# Nanobody design against UPF0235 protein DK306_000402

The site on UPF0235 protein DK306_000402, from the Terrabacteria group, poses a problem of mixed chemistry. Its strands carry arginines, whose charged tips suit polar partners while their long stems suit nonpolar ones. Beside them, a helix sets leucines among charged residues. A binder has to cover the greasy surfaces without burying charges that have no partner.

Target sequence: MLNTDHDAAAVRIRVRLLPRARGDAIVGRDDSTGESVLRVRVAAPPLDGRANAALVKRLSKALGAARRDVVVVQGERQRDKLVEVRGLSEEELRRRLASD

Starting nanobody (VHH) sequence: EVQLAESGGGLVEPGGSLRLSCAASGRTVSDLDMGWGRQAPGKQRELVATIFSSGKLWYVDSVKGRFTISRDNAKNTVYLQMNSLKPEDTAVYYCNALTEIDGPIFRQSWGQGTQVTVSS

Numbering is sequential along each chain and follows no antibody scheme. All structures and binding effects described here are predicted by computation, not measured at the bench.

In the starting model, the binder's CDR3 pairs its backbone with target Arg12 and Arg14 and reaches the helix from Glu90 to Leu97. CDR1 also meets Arg14, while CDR2 and nearby framework residues cover target Val73, Gln74 and Arg77. Each round edits the best design so far and is compared with it, and only improvements carry forward.

## The strand arginines

In round 1, the Asp33Glu variant is predicted to disfavour interaction with the target. Binder Asp33, in CDR1, forms a salt bridge with target Arg14, and glutamate keeps it. Elsewhere, binder Arg107 adds packing against target Glu90. The contacts do not explain the decline, though a longer, more flexible acid may pay more to hold the same bridge. Asp33 stays.

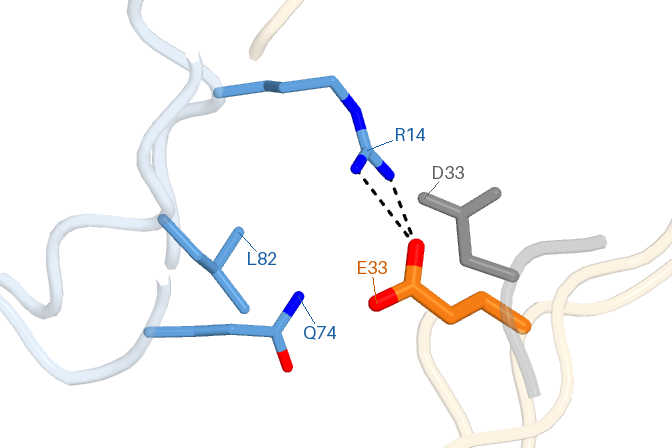
Binder Asp33Glu, with the old side chain in gray, the new one in orange, and target Arg14, Gln74 and Leu82 in blue. Throughout, dashed lines are the polar contacts of just the one model drawn; the text goes by what most predictions agree on, which may be fewer bonds.

With Leu98Ile in round 2, the binder's predicted affinity falls sharply. Leu98, in CDR3, rests against target Arg12 and Leu82, whereas the isoleucine variant cannot be placed reliably on the target. The two side chains are equal in size and similarly greasy, so shape is the likely issue: isoleucine branches next to the backbone and may fit this space poorly.

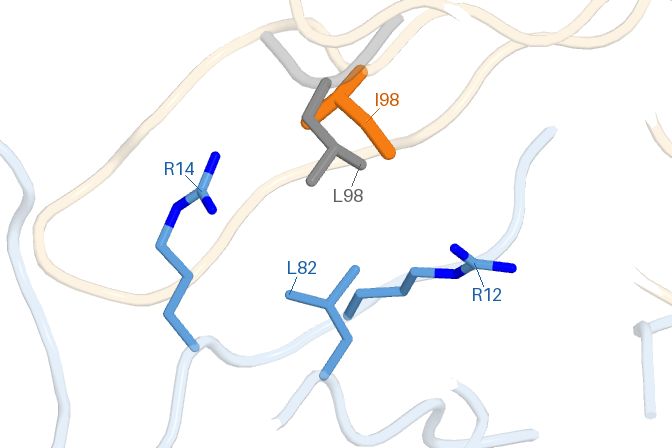
Binder Leu98Ile beside target Arg12, Arg14 and Leu82.

## CDR3 and the target helix

For round 3, our model estimates that Thr50Ala + Asp102Met + Gly103Ser + Arg107Asp greatly diminishes binding. Beforehand, binder Thr50 hydrogen-bonds to target Gln74, and binder Gly103 grazes target Arg29 and Ser36. Binder Asp102 and Arg107 form salt bridges with target Arg29 and Glu90, respectively.

The variant has no dependable pose. It gives up a hydroxyl, a paired charge and glycine's flexibility, and it could put an acid opposite target Glu90. Any of these may hurt, and none can be singled out.

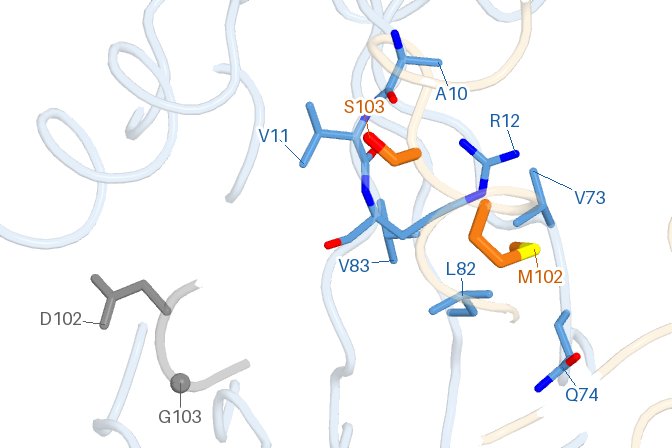
Binder Asp102Met + Gly103Ser laid onto the earlier design's pose, with target residues including Ala10, Arg12, Gln74 and Leu82.

Round 4 makes Ile101Asn on the binder: predicted binding is down against the best design so far. Ile101, in CDR3, lies against target Glu90, which asparagine hardly reaches. Binder Ile105 loses target Leu97 and picks up Glu90, while binder Leu47 and Asn96 gain contacts with target Arg12. Those gains apparently do not make up for poorer nonpolar cover of the helix.

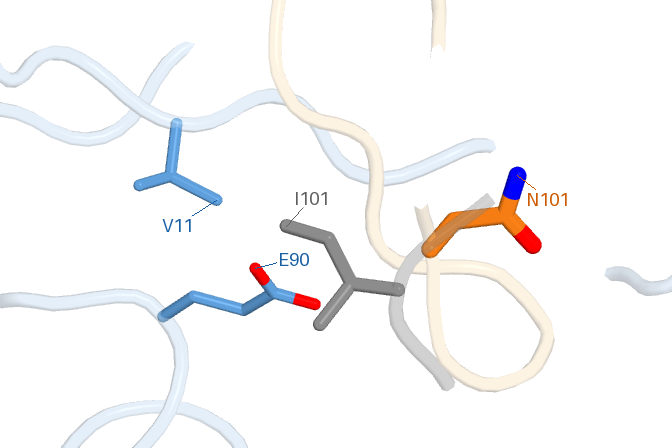
Binder Ile101Asn near target Val11 and Glu90.

In round 5, Arg107Gly yields a binder expected to grip the target more firmly. The CDR3 arginine's salt bridge with target Glu90 disappears, and glycine makes no lasting contact in its place. Binder Gln108 gains a hydrogen bond to the backbone of target Ala10. Target Arg12 gains packing from binder Leu47 and a hydrogen bond from binder Asn96.

Glycine may let the loop settle against the strand, and an exposed salt bridge is often worth little. The Arg12 contacts also appear in round 4, however, so they cannot be the whole explanation. Gly107 carries forward.

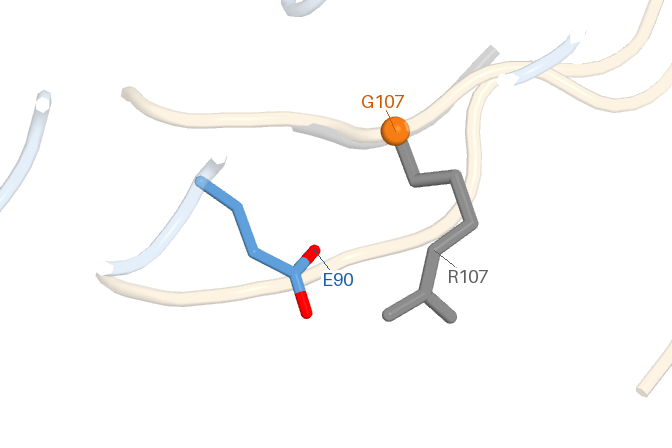
Binder Arg107Gly opposite target Glu90.

## CDR3 along the target strand

Once Trp58Ser + Asp102Tyr + Pro104Tyr + Gln108His is made in round 6, the modelled interaction is severely undermined. In CDR2, Ser58 replaces packing on target Gln74 with a hydrogen bond. In CDR3, Tyr102 still leans on target Arg94 but lacks the salt bridges that aspartate now makes with Arg29 and Arg94. Binder Tyr104 keeps the backbone bond to target Arg14 and extends to Ile13 and Leu97. Binder His108 loses glutamine's hydrogen bonds to target Ala10, Arg12 and Glu84.

The binder also shifts on the target, and its Thr50 loses the hydrogen bond to target Gln74. New aromatic packing seems a poor trade for these polar contacts, though the edits are not separated.

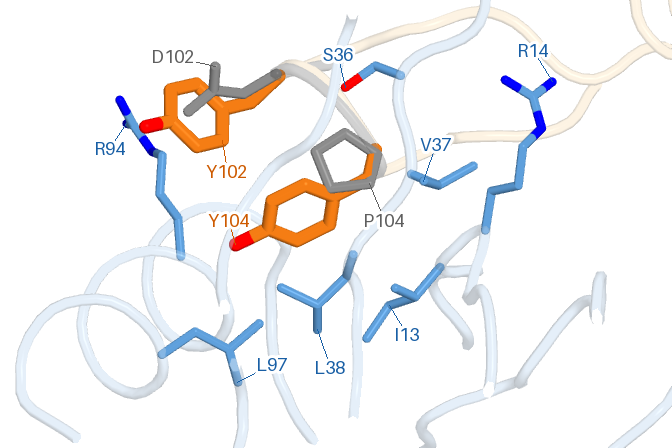
Binder Pro104Tyr + Asp102Tyr among target Ile13, Arg14, Ser36, Val37, Leu38, Arg94 and Leu97.

Under the Gln108Val variant of round 7, interaction with the target is predicted to be strongly disfavoured. Valine still touches target Arg12, but its side chain cannot reproduce glutamine's hydrogen bonds to Arg12, Glu84 and the Ala10 backbone. Binder Asn96 loses its bond to Arg12 as well. In this version of the loop, valine probably offers too little in return for that network.

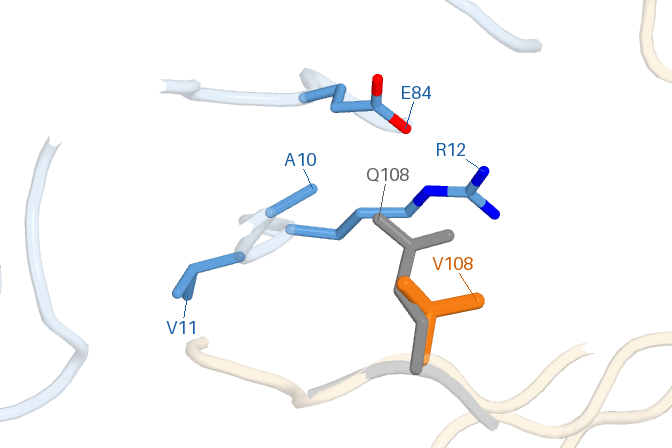
Binder Gln108Val beside target Ala10, Val11, Arg12 and Glu84.

With Phe106Gln in round 8, computed affinity falls steeply. Binder Phe106 pairs its backbone with that of target Arg12 and lays its ring against Arg14. Glutamine could in principle make the same backbone bond, yet the variant finds no convincing placement. This suggests that the ring, a good flat partner for arginine, helps hold CDR3 on the strand.

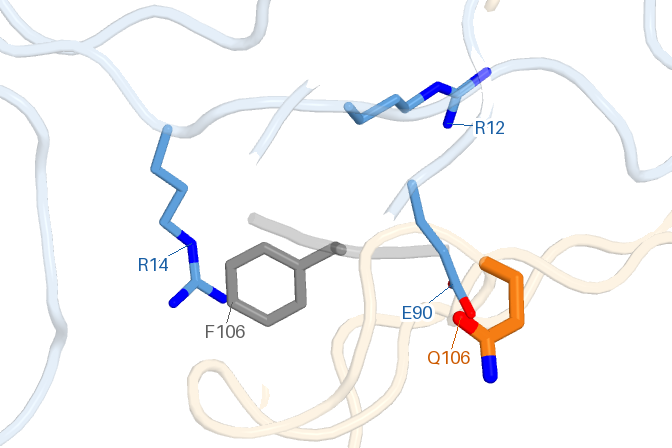
Binder Phe106Gln laid onto the earlier design's pose, with target Arg12, Arg14 and Glu90.

For round 9, our model estimates that Asn96Tyr diminishes binding by a wide margin. Asn96, at the base of CDR3, hydrogen-bonds to target Arg12. The tyrosine variant's pose is too uncertain to give new contacts. A bulky ring may crowd the arginine where a small amide can accept a hydrogen bond from it.

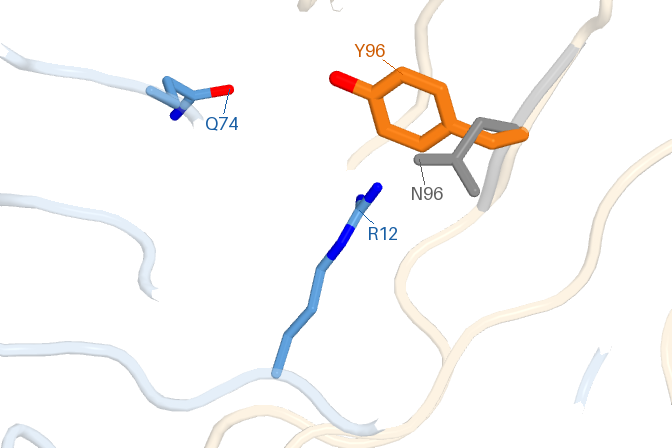
Binder Asn96Tyr laid onto the earlier design's pose, with target Arg12 and Gln74.

## The flanks at target Gln74 and Glu90

Round 10 makes Phe52Met on the binder: predicted binding is up against the best design so far. Both side chains at this CDR2 position only brush target Gln74. Nearby, binder Thr50 gains packing against Gln74, while binder Leu47 loses its contact with target Arg12. Flexible methionine may let its neighbours sit better, but its own contacts do not explain the gain. Met52 carries forward alongside Gly107.

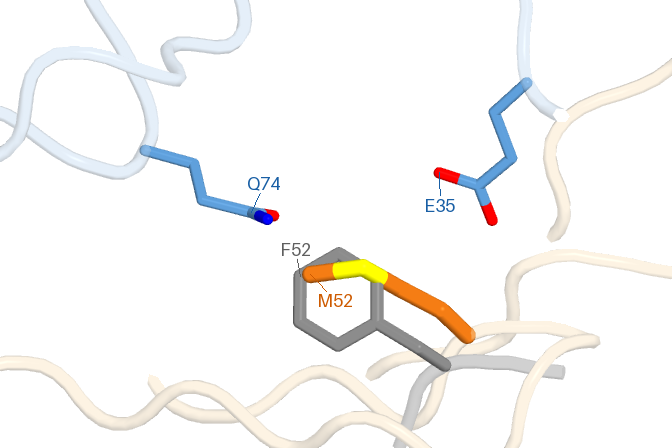
Binder Phe52Met near target Glu35 and Gln74.

In round 11, Ile101Leu yields a binder predicted to grip the target about as firmly as before. Leucine lies against target Glu90 as isoleucine does, although binder Ile105 loses touch with target Leu97. Taken with the asparagine result, this suggests that position 101 needs nonpolar bulk more than a particular branching pattern. Ile101 stays.

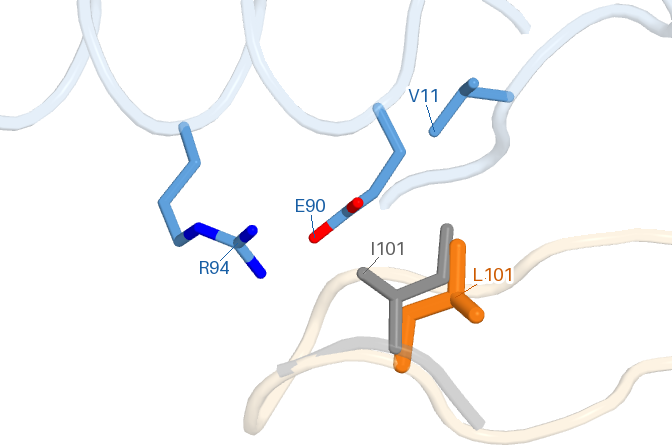
Binder Ile101Leu beside target Val11, Glu90 and Arg94.

Once Trp58Tyr is made in round 12, the modelled interaction is weakened. Either ring at this CDR2 position rests on target Gln74. The variant also ends a close approach between binder Asp33 and target Glu35, two acids whose separation should help. The contacts therefore leave the result unexplained, though the smaller ring may cover less surface in this setting. Trp58 stays.

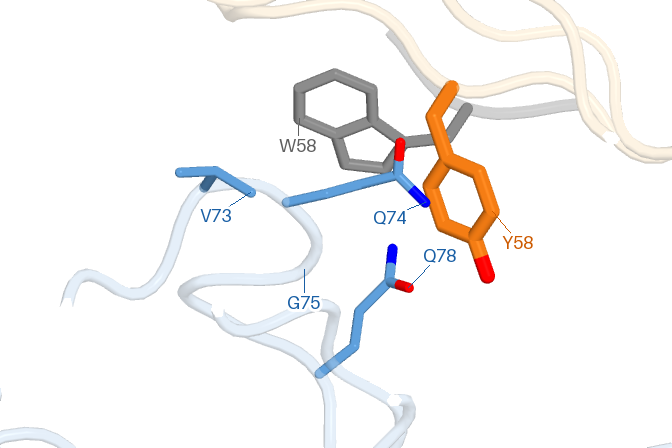
Binder Trp58Tyr against target Val73, Gln74, Gly75 and Gln78.

## The CDR3 stems and their surroundings

Under the Glu100Gln variant of round 13, interaction with the target is expected to be essentially unaffected. Binder Glu100 has no stable partner on the target, whereas glutamine hydrogen-bonds to Ser36. Binder Met52 gains packing on target Arg14 and Glu35, binder Lys56 bridges to target Asp80, and binder Asp33 no longer sits close to Glu35. The new polar contacts may only replace equally good ones with water. The edit is not kept.

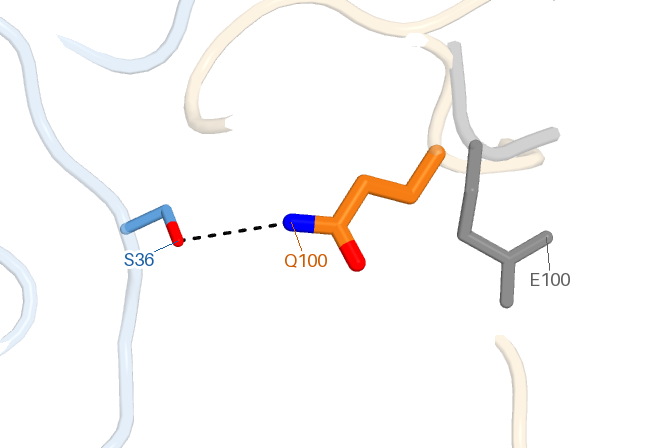
Binder Glu100Gln next to target Ser36.

With Gln108Pro in round 14, predicted affinity falls far below that of the best design so far. Proline lacks the amide that links binder Gln108 to target Ala10, Arg12 and Glu84, and no trustworthy pose emerges. It also restricts the backbone directly after binder Gly107, which may not suit this form of the loop.

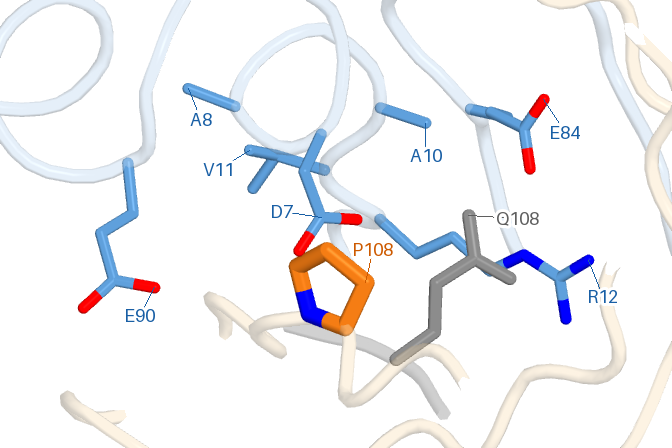
Binder Gln108Pro with target residues including Ala10, Arg12, Glu84 and Glu90.

For round 15, our model estimates that Asn96Lys diminishes binding drastically. Binder Asn96 hydrogen-bonds to target Arg12, while the lysine variant has no well-defined position on the target. Lysine would bring a positive charge close to the arginine, so repulsion is plausible. Together with the tyrosine result, this points to a need for a compact, polar partner.

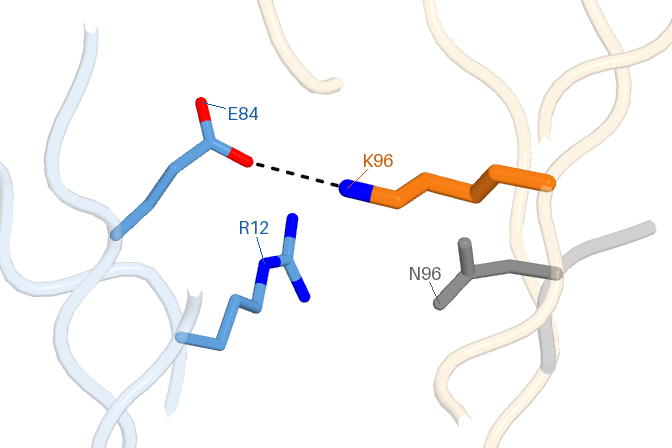
Binder Asn96Lys with target Arg12 and Glu84.

Round 16 makes Ser109Ile on the binder: predicted binding is roughly flat against the best design so far. Neither residue at this end of CDR3 keeps hold of the target. Elsewhere, binder Lys56 bridges to target Asp80 and binder Trp58 reaches target Gly75, while binder Asp102 loses its bridge to target Arg94. These changes may cancel, and Ser109 stays.

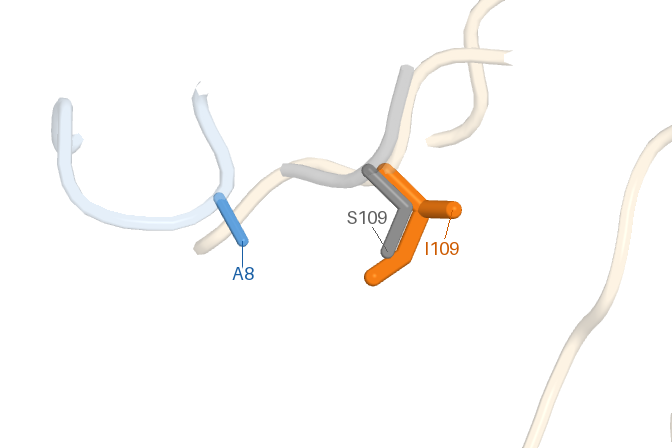
Binder Ser109Ile near target Ala8.

In round 17, Met34Val + Trp58Tyr + Gly107Arg + Gln108Pro yields a binder predicted to grip the target more firmly. Position 34, in CDR1, has no persistent target contact before or after, and binder Tyr58 takes over the packing on target Gln74. Binder Arg107 restores the salt bridge with target Glu90, which glycine only skims. Binder Pro108 trades glutamine's hydrogen bonds for packing on target Ala10 and Arg12.

In CDR2, Ser54 gains a hydrogen bond to target Glu35 and Lys56 a salt bridge with target Asp80, while Thr50 loses its packing on target Gln74. Binder Asp33 is also relieved of its closeness to target Glu35.

Trp58Tyr and Gln108Pro each lower predicted binding alone, and Gly107Arg reverses an earlier gain, so the effects appear to depend on one another. Perhaps proline suits a loop tethered by Arg107, or Val34 adjusts the support beneath the loops. No variant isolates the cause, and all four edits are kept.

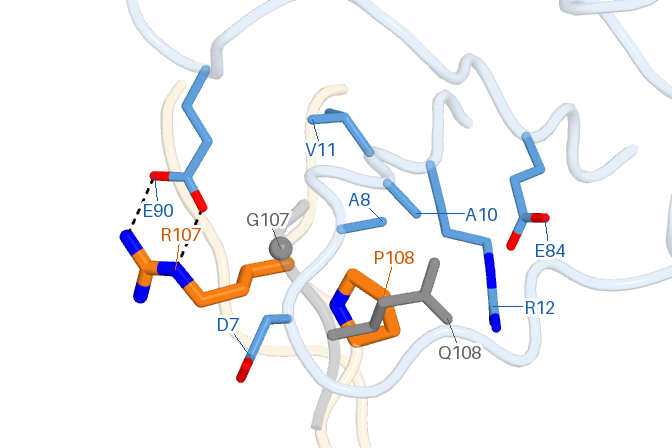
Binder Gln108Pro + Gly107Arg with target residues including Ala10, Arg12, Glu84 and Glu90.

## The whole interface

The round 17 design is the best overall, with predicted binding far better than at the start. Its net changes are Met34Val + Phe52Met + Trp58Tyr + Gln108Pro, and its interface is modelled with confidence.

Final sequence: EVQLAESGGGLVEPGGSLRLSCAASGRTVSDLDVGWGRQAPGKQRELVATIMSSGKLYYVDSVKGRFTISRDNAKNTVYLQMNSLKPEDTAVYYCNALTEIDGPIFRPSWGQGTQVTVSS

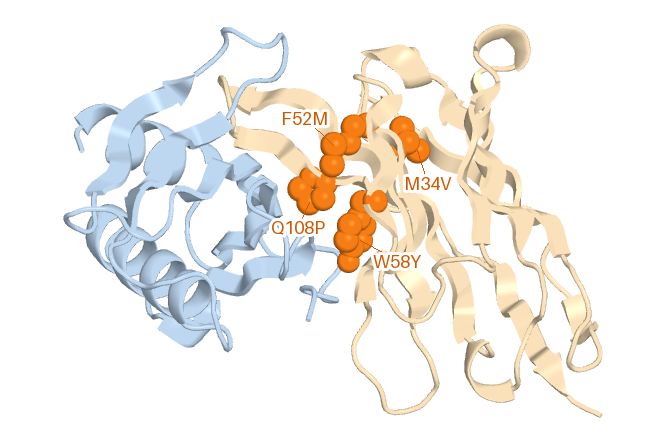
The final complex, with the target in pale blue, the binder in pale orange and side chains that differ from the start as orange spheres.

The predictions favour a CDR3 that pairs its backbone with target Arg14 and Arg12 through binder Pro104 and Phe106. Around those arginines, the binder does best with a short acid at 33, a small amide at 96, leucine at 98 and an aromatic ring at 106.

Toward the helix, the favoured design has isoleucine or leucine at 101 and keeps Ile105 against target Leu93, Arg94 and Leu97. Its Asp102 pairs with target Arg29. On the other flank, binder Thr50 and an aromatic residue at 58 hold target Gln74, with methionine preferred to phenylalanine at 52. Binder Ser54, Lys56 and Asp61 meet target Glu35, Asp80 and Arg77, respectively, though like binder positions 50, 102 and 105 they are never tested alone.

Binder positions 107 and 108 are best judged together: glycine with glutamine is favoured in one setting, and arginine with proline when Val34 and Tyr58 accompany them. The predictions argue against valine or proline at 108 after Gly107, bulk or positive charge at 96, branching near the backbone at 98, and polar amides in place of the nonpolar side chains at 101 and 106.